Mutations of a minibinder against the CysA ATP-binding protein

A loop histidine, set just after a phenylalanine and a proline, marks the site on the sulfate/thiosulfate import ATP-binding protein CysA of Anatilimnocola where a 75-residue minibinder is modelled. All structures and outcomes below are predictions, and none rests on measurement.

Target sequence: MSVLSFNCRFVYPSGFTLNQEFEIGSGITALAGPSGSGKTTILHLIAGILRPLAGQIVVGDKTLFDSSLRINVPLNRRRVGLVFQDYQLFPHLTVAGNLRYGASRTVSPVTDLSALIATLELDSLLNRYPASLSGGQRQRVAIGRAIASNPLLLLMDEPISALDPALKAKVIEYLATTLKRFPIPTLVVTHDLNSVASVCTEIISLPS

Starting binder: DEDIKKVMLEVLKENLSEDTIKKIIKAARSGKSIEEIAKVVEDFDDDDKEILFFFFLVFNFDSLFEILVEIDEEE

Structure prediction before any mutation:
């Protein structure tokens, strides 16, 4: 059963055209393809940070974009969670503050924030600010903040690429354990397919 | 890619009020630290804060403000 249906055309300022069609199910799907195949652009189009020239984006029962029907749901109403490579946390908020920001922006937040915090092993970090965290700790906070909003779809752009190899395995384990406890359909863009393959239910390869 | 960032700027302009953009630019030009600018953002209405949050995730904090200053200079 499809959870995301994507069929869109986008024209870059250079004139290069992205034209991709795929569907994903309820598990963790990796989106693979060569550099320049448009993987990150696809995430930006789903999130509403970029607008397609034409096509359709559907998540569950909700049409986020449809050029024929003139539907373009504003990005702040799409109910997608975002985890991007740069681990951008609010620097003026503690770990607890960052997590609560995610939960406060939805009418249907995750039902057990304490369980989410425990699963990500963030309990001892709650009063710390992002500047005092390691990269792996920042990544776990970013994952937690995104999940705390209980999104319809979780989007991840190279979530492990900045981490040391040993830490990659540990963050992937946190991700898998957390999404088993808090199931959210997830689309992961990565060039490191081998690292994520064990936790993915599906791999989609984009043509070059 | 600087060209794709300009397309994202168009989406940002469509979603934020001109007043909000001007306040951020004023704060950035006055030499406020990242933390000080984040405190200014906390006073914005919830829709504008959420929109900035999404763009912050795509751009690092400094890059987003550099882009917003560029918008003002083009006007």
């Amino acid at each position: 059963m499809s959870v995301l249906s994507f069929n869109c055309r986008f024209v870059y300022p250079s004139g290069f055209t992205l034209n991709q069609e795929f569907e994903i199910g309820s598990g963790i799907t990796a989106l693979a393809g060569p550099s320049g195949s448009g993987k990150t652009t696809i995430l930006h189009l789903i999130a509403g940070i970029l607008r397609p020239l034409a096509g359709q984006i559907v998540v569950g029962d909700k049409t986020l974009f449809d050029s024929s029907l003139r539907i373009n749901v504003p990005l702040n109403r799409r109910r997608v969670g975002l985890v991007f490579q740069d681990y951008q946390l609010f620097p003026h908020l503690t770990v607890a503050g960052n997590l609560r920001y995610g939960a406060s922006r939805t009418v249907s937040p995750v039902t057990d924030l304490s369980a989410l915090i425990a699963t990500l092993e963030l309990d001892s970090l709650l009063n710390r600010y992002p500047a005092s965290l390691s990269g792996g700790q920042r990544q776990r906070v970013a994952i937690g903040r995104a999940i705390a909003s209980n999104p319809l779809l979780l989007l991840m752009d190279e979530p492990i690429s900045a981490l040391d190899p040993a830490l990659k395995a540990k963050v992937i384990e946190y991700l898998a354990t957390t999404l088993k406890r808090f199931p959210i359909p997830t689309l992961v863009v990565t060039h490191d397919l081998n690292s994520v393959a064990s936790v993915c239910t599906e791999i989609i390869s984009l043509p070059s | 890619d600087e060209d794709i960032k300009k397309v994202m700027l168009e989406v940002l302009k469509e979603n934020l009020s001109e007043d909000t953009i001007k306040k951020i630019i004023k704060a950035a030009r006055s030499g406020k630290s990242i933390e000080e600018i984040a405190k200014v953002v906390e006073d914005f209405d919830d829709d504008d804060k959420e929109i900035l949050f999404f763009f912050f995730l795509v751009f690092n904090f400094d890059s987003l403000f550099e882009i917003l200053v560029e918008i003002d200079e083009e006007e």

That histidine, target H92, meets binder helix 3. Helix 1 lies along target F10, Y12, P13, I49 and L50, while helix 4 covers target L75, L82, F84, F90 and Y101 and pairs with R105. Each variant adds binder mutations to the reference, the best design so far, which is initially the starting binder.

(1) D47→L/F53→L on the binder: predicted binding down against the reference. In helix 4, L53 keeps the phenylalanine's partners, target F90 and Y101, but offers them no aromatic ring. L47 still grazes target N76 but removes a negative charge near R77. Either loss could contribute.

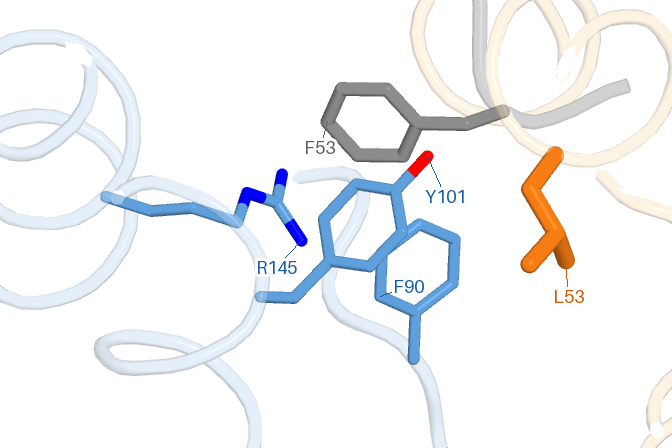
F53→L beside target F90, Y101 and R145, with the old side chain gray, the new one orange and target residues blue. These views use one predicted model apiece and draw its polar contacts as dashes; the description keeps to bonds found in a majority of the models.

(2) The I4→M/A38→H/I51→V/L57→R change hurts predicted binding. M4 gives up target F10 and Y12, and V51 gives up target L75. H38 hydrogen-bonds to target H92, but binder E42 loses its own bond there. R57 leaves target L82 for F90, Y101 and R145, where like charges may repel.

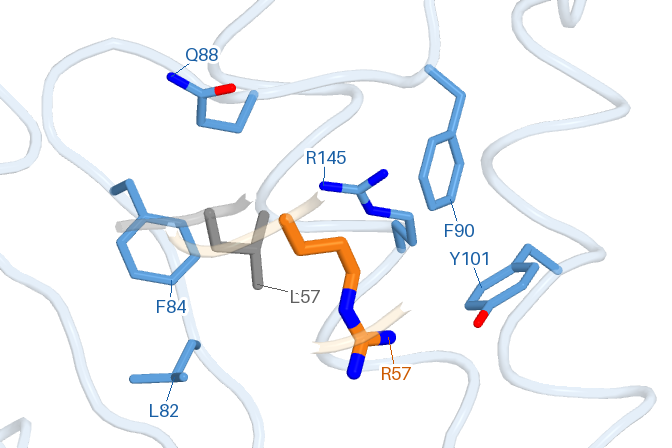
L57→R among target L82, F90, Y101 and R145.

(3) With D3→H/M8→L/K49→P/F53→V, predicted binding comes out far weaker than for the reference. The variant cannot be placed reliably, so its contacts are unknown. In the reference, D3 meets target P13, M8 meets H44, I49 and L50, and F53 meets F90 and Y101. Binder K49 hardly reaches the target, but proline there may distort helix 4.

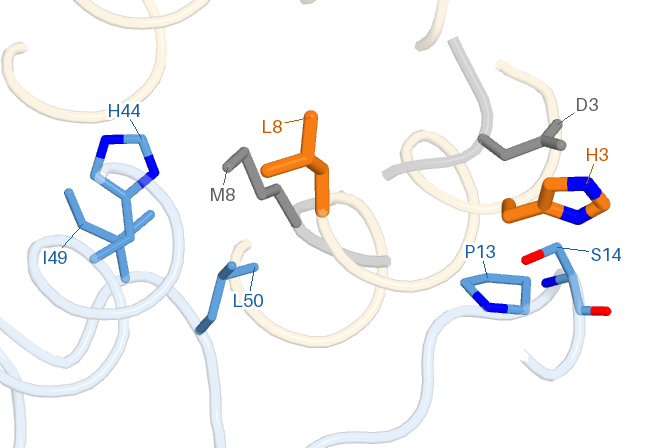
M8→L and D3→H with target P13, S14, H44, I49 and L50.

(4) What F53→Y/F54→I does to predicted binding is strengthen it, and this variant becomes the reference. Y53 stays against target F90 and Y101 and adds packing and a hydrogen bond to H92. I54 keeps target L75 and N76 while exchanging L82 for I49. A ring bearing a hydroxyl plausibly suits an aromatic patch edged by histidine, although neither mutation is tested alone.

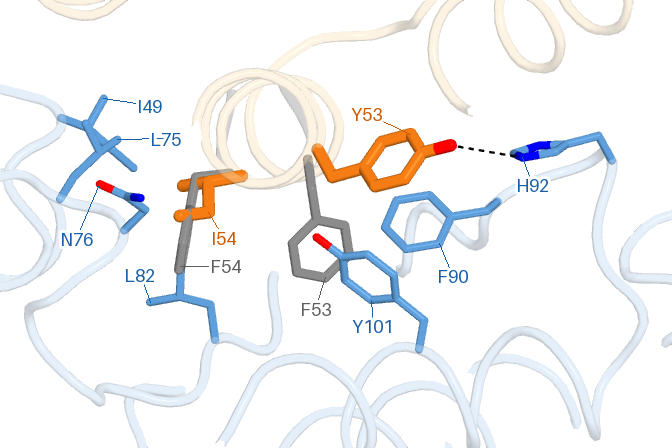
F53→Y and F54→I with target I49, L75, L82, F90, H92 and Y101.

(5) In terms of predicted binding, I51→T/V58→A is neither a gain nor a loss, and the reference stands. T51 keeps target L75 but loses N76, and A58 keeps target F84 but loses I49. New contacts elsewhere, including a hydrogen bond from binder E50 to target Y101, may offset the reduced packing.

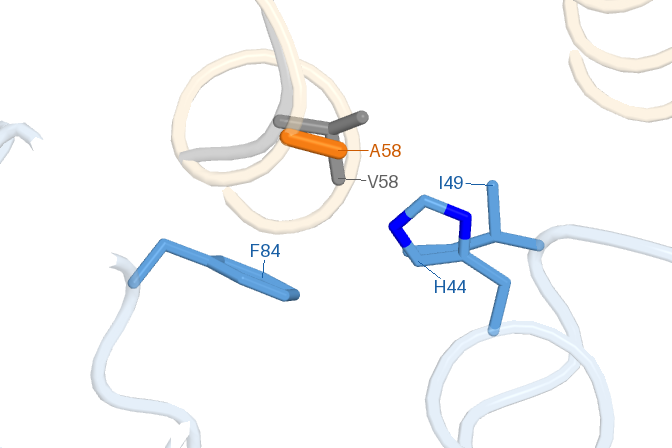
V58→A with target H44, I49 and F84.

(6) I4→L/N60→G on the binder: predicted binding flat against the reference, which is retained. Leucine covers target F10, Y12 and L50 as isoleucine does, consistent with their similar size and hydrophobicity. Loop position 60 only brushes target Q88 with either residue.

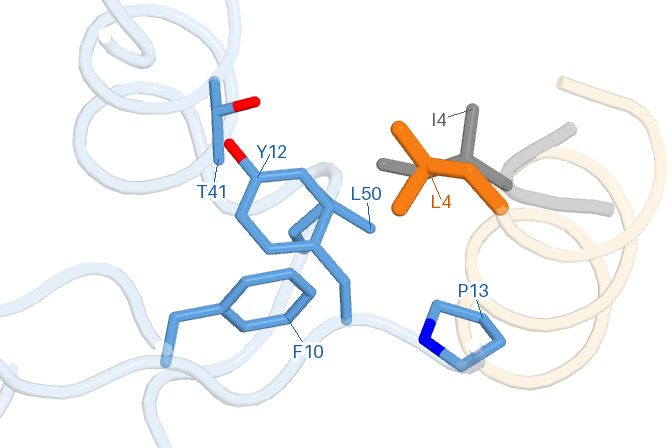
I4→L with target F10, Y12 and L50.

(7) The V7→K/E50→D/F59→I/N60→S change helps predicted binding, and all four mutations are carried forward. Position 7 moves from target L50 to F10 and P13, presumably using lysine's aliphatic stem. The shorter D50 trades packing on target N76 and a salt bridge with R105 for a hydrogen bond to Y101. S60 gains a backbone hydrogen bond with target Q88, while I59 makes only glancing contact. The gain cannot be assigned to any one mutation.

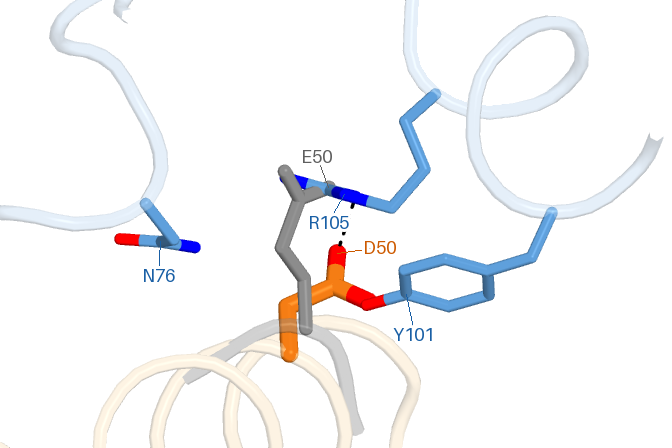
E50→D with target N76, Y101 and R105.

(8) With I4→R/E35→A, modelled binding comes out about equal to the reference, and neither mutation is kept. R4 leaves target F10 and Y12 but retains L50, reaches H44 and hydrogen-bonds to T41, which may compensate. In helix 3, position 35 shifts from target H92 to P91.

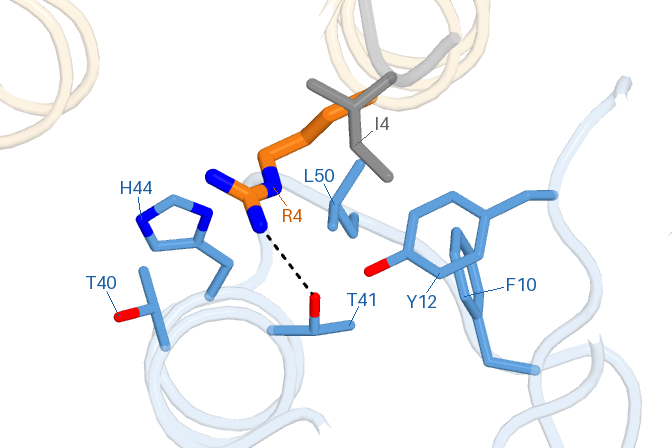
I4→R with target F10, Y12, T41, H44 and L50.

(9) What I51→H/V58→M does to predicted binding is weaken it. H51 keeps target L75 and N76 and adds a hydrogen bond to the latter. M58 adds target A47 and L82 to the valine's H44, I49 and F84. Contacts are gained rather than lost, so they do not explain the decline.

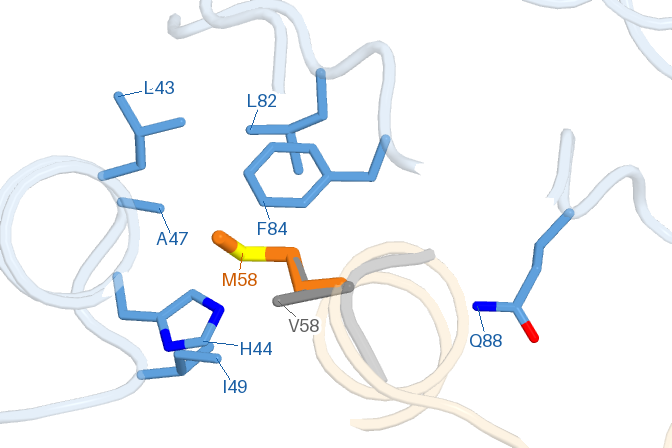
V58→M with target H44, A47, I49, L82 and F84.

(10) In terms of predicted binding, M8→Y/F56→K is a step backward. F56 spans the target loop of Q88, L89, F90 and P91, whereas K56 holds only F90. Y8 extends from target L50 to I49 and H44, hydrogen-bonding to the histidine. Loss of the ring's broad cover is a plausible cause, though Y8 may share responsibility.

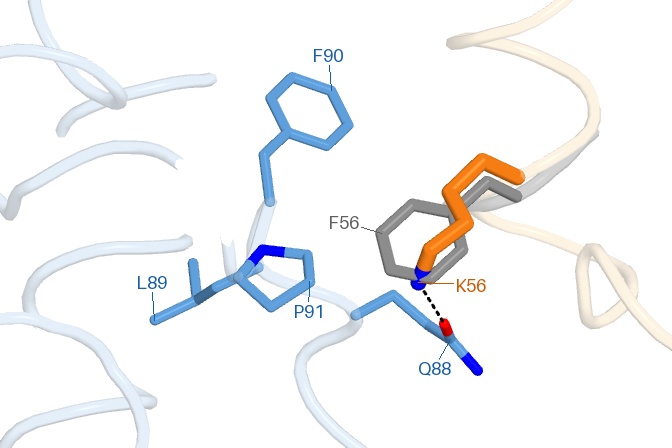
F56→K with target Q88, L89, F90 and P91.

(11) I4→E/D47→Y/D50→L/S60→N on the binder: predicted binding sharply down against the reference. No dependable model of the complex emerges. The mutations remove the carboxylates through which D47 engages target N76 and R77 and D50 engages target Y101. They also put a charge where I4 meets target F10, Y12 and L50. Any of these could be costly.

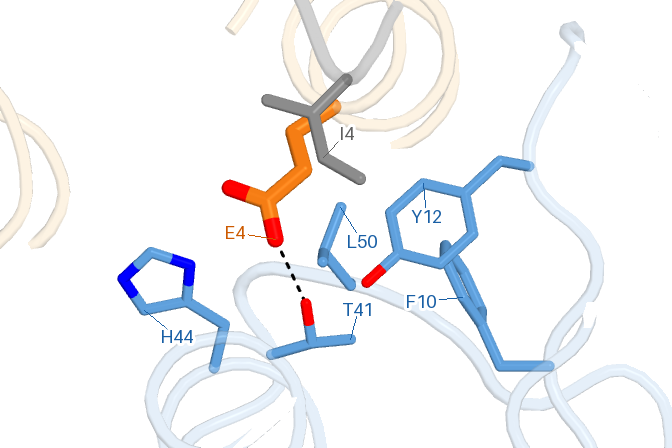
I4→E with target F10, Y12 and L50.

(12) The K39→Q/E42→H/Y53→W/F55→E change severely hurts predicted binding and leaves the binder's placement uncertain. In the reference, K39, E42 and Y53 all contact target H92, the latter two through hydrogen bonds. F55 rests on target I49 and L75, a hydrophobic surface that probably accommodates glutamate poorly.

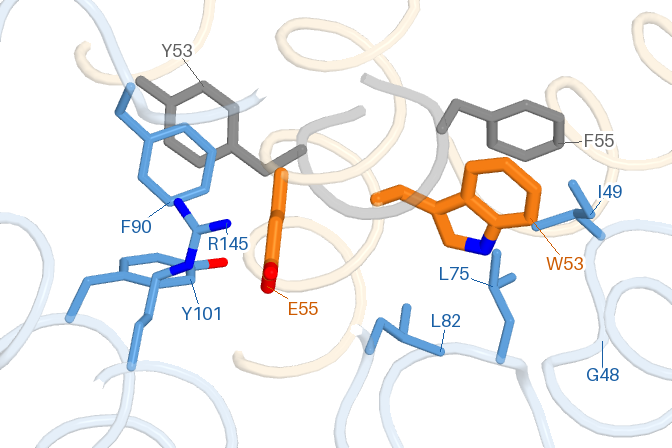
Y53→W and F55→E, laid onto the earlier design's pose, with target I49, L75, F90 and Y101.

(13) With M8→I/I51→Y, computed binding comes out far weaker than for the reference. I8 still meets target L50, and Y51 still meets target L75 and N76, although binder N15 loses L75. The bulky tyrosine may crowd this spot, but the contacts hardly account for so large a drop.

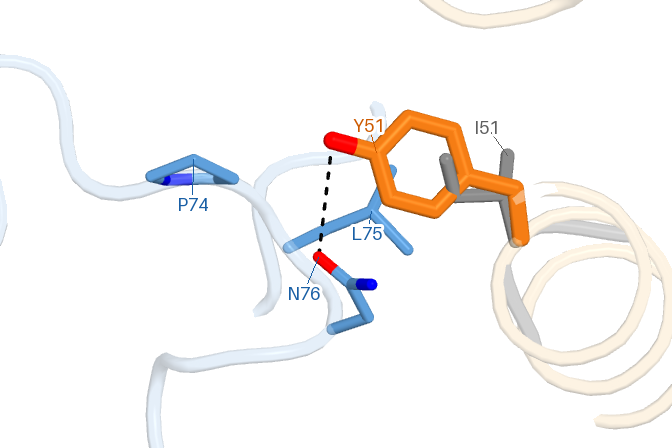
I51→Y with target P74, L75 and N76.

(14) What V11→L/E42→H does to predicted binding is weaken it greatly. L11 keeps target I49 but exchanges L50 for R51, and binder N15 again loses target L75. H42 preserves the hydrogen bond to target H92 without the glutamate's charge. Added bulk in helix 1 or the missing acid could be responsible.

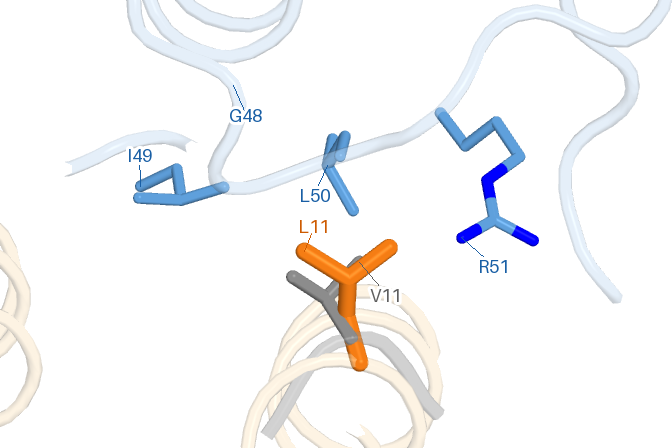
V11→L with target G48, I49, L50 and R51.

(15) In terms of predicted binding, M8→F/V11→L is a step backward from the reference. F8 adds target I49 to L50, while L11 keeps I49 and loses L50. Both variants containing L11 lose that contact and fare worse, suggesting that valine fits better, though neither isolates the mutation.

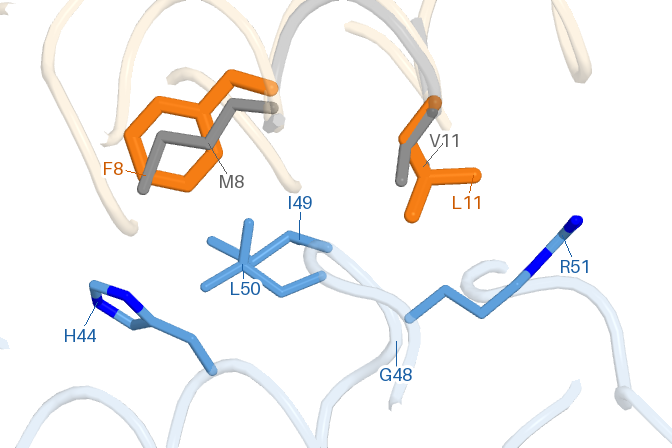
V11→L and M8→F with target H44, I49, L50 and R51.

(16) D3→E/K7→L/L57→E/V58→S on the binder: predicted binding flat, so the reference is unchanged. E3 adds a hydrogen bond to the backbone of target S14, and L7 keeps target F10 and P13. E57 forms salt bridges with target R105 and R145 but loses a backbone hydrogen bond to Q88, and S58 loses target H44. The cost of burying polar groups may cancel the new pairings.

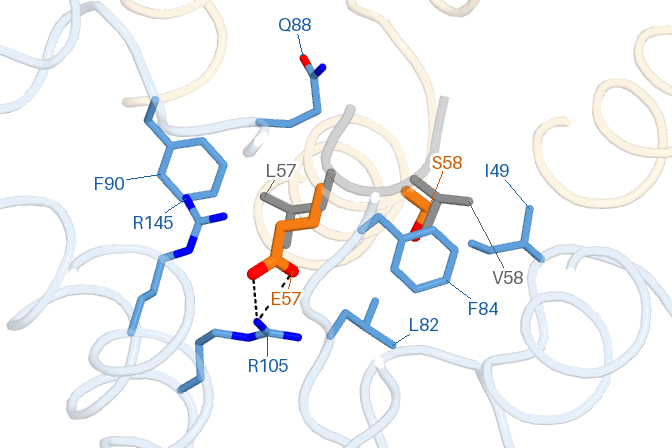
L57→E and V58→S with target I49, F84, F90, R105 and R145.

The best design overall is variant 7, which carries V7→K/E50→D/F53→Y/F54→I/F59→I/N60→S. Its interface is modelled with confidence, and it is predicted to bind far better than the starting binder.

Final binder: DEDIKKKMLEVLKENLSEDTIKKIIKAARSGKSIEEIAKVVEDFDDDDKDILYIFFLVISFDSLFEILVEIDEEE

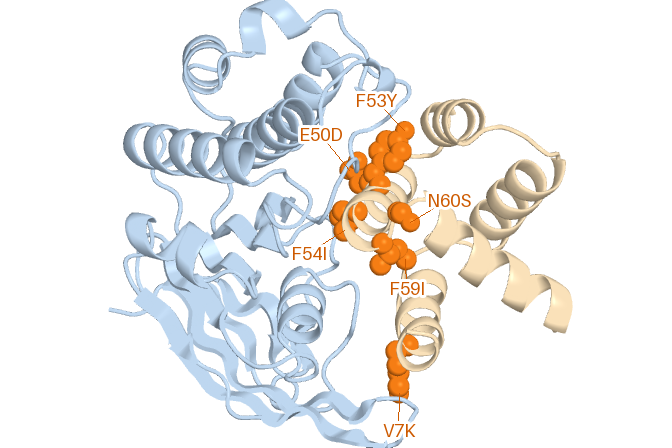
The final complex, with the target pale blue, the binder pale orange and side chains that differ from the start as orange spheres.

The predictions favor a hydrophobic face bordered by polar contacts, although every preference is inferred from combined mutations. On helix 1, binder I4, M8 and V11 gather around target L50, with K7 against F10 and P13. On helix 4, aliphatic I51 and I54 and aromatic F55 cover target L75, F56 spreads over the target's Q88–P91 loop, and Y53 offers a ring to target F90 and Y101 and a hydrogen bond to H92. Acids at binder positions 42, 47 and 50 engage target H92, R77 and Y101, respectively.

Binder positions 4, 7, 57 and 58 accept some quite different side chains without a net predicted loss. The predictions argue against replacing M8, enlarging V11, putting a ring at 51, introducing charge at 55 or 56, placing arginine at 57, removing those acids, or inserting proline into helix 4. Extra contacts alone do not ensure stronger predicted binding.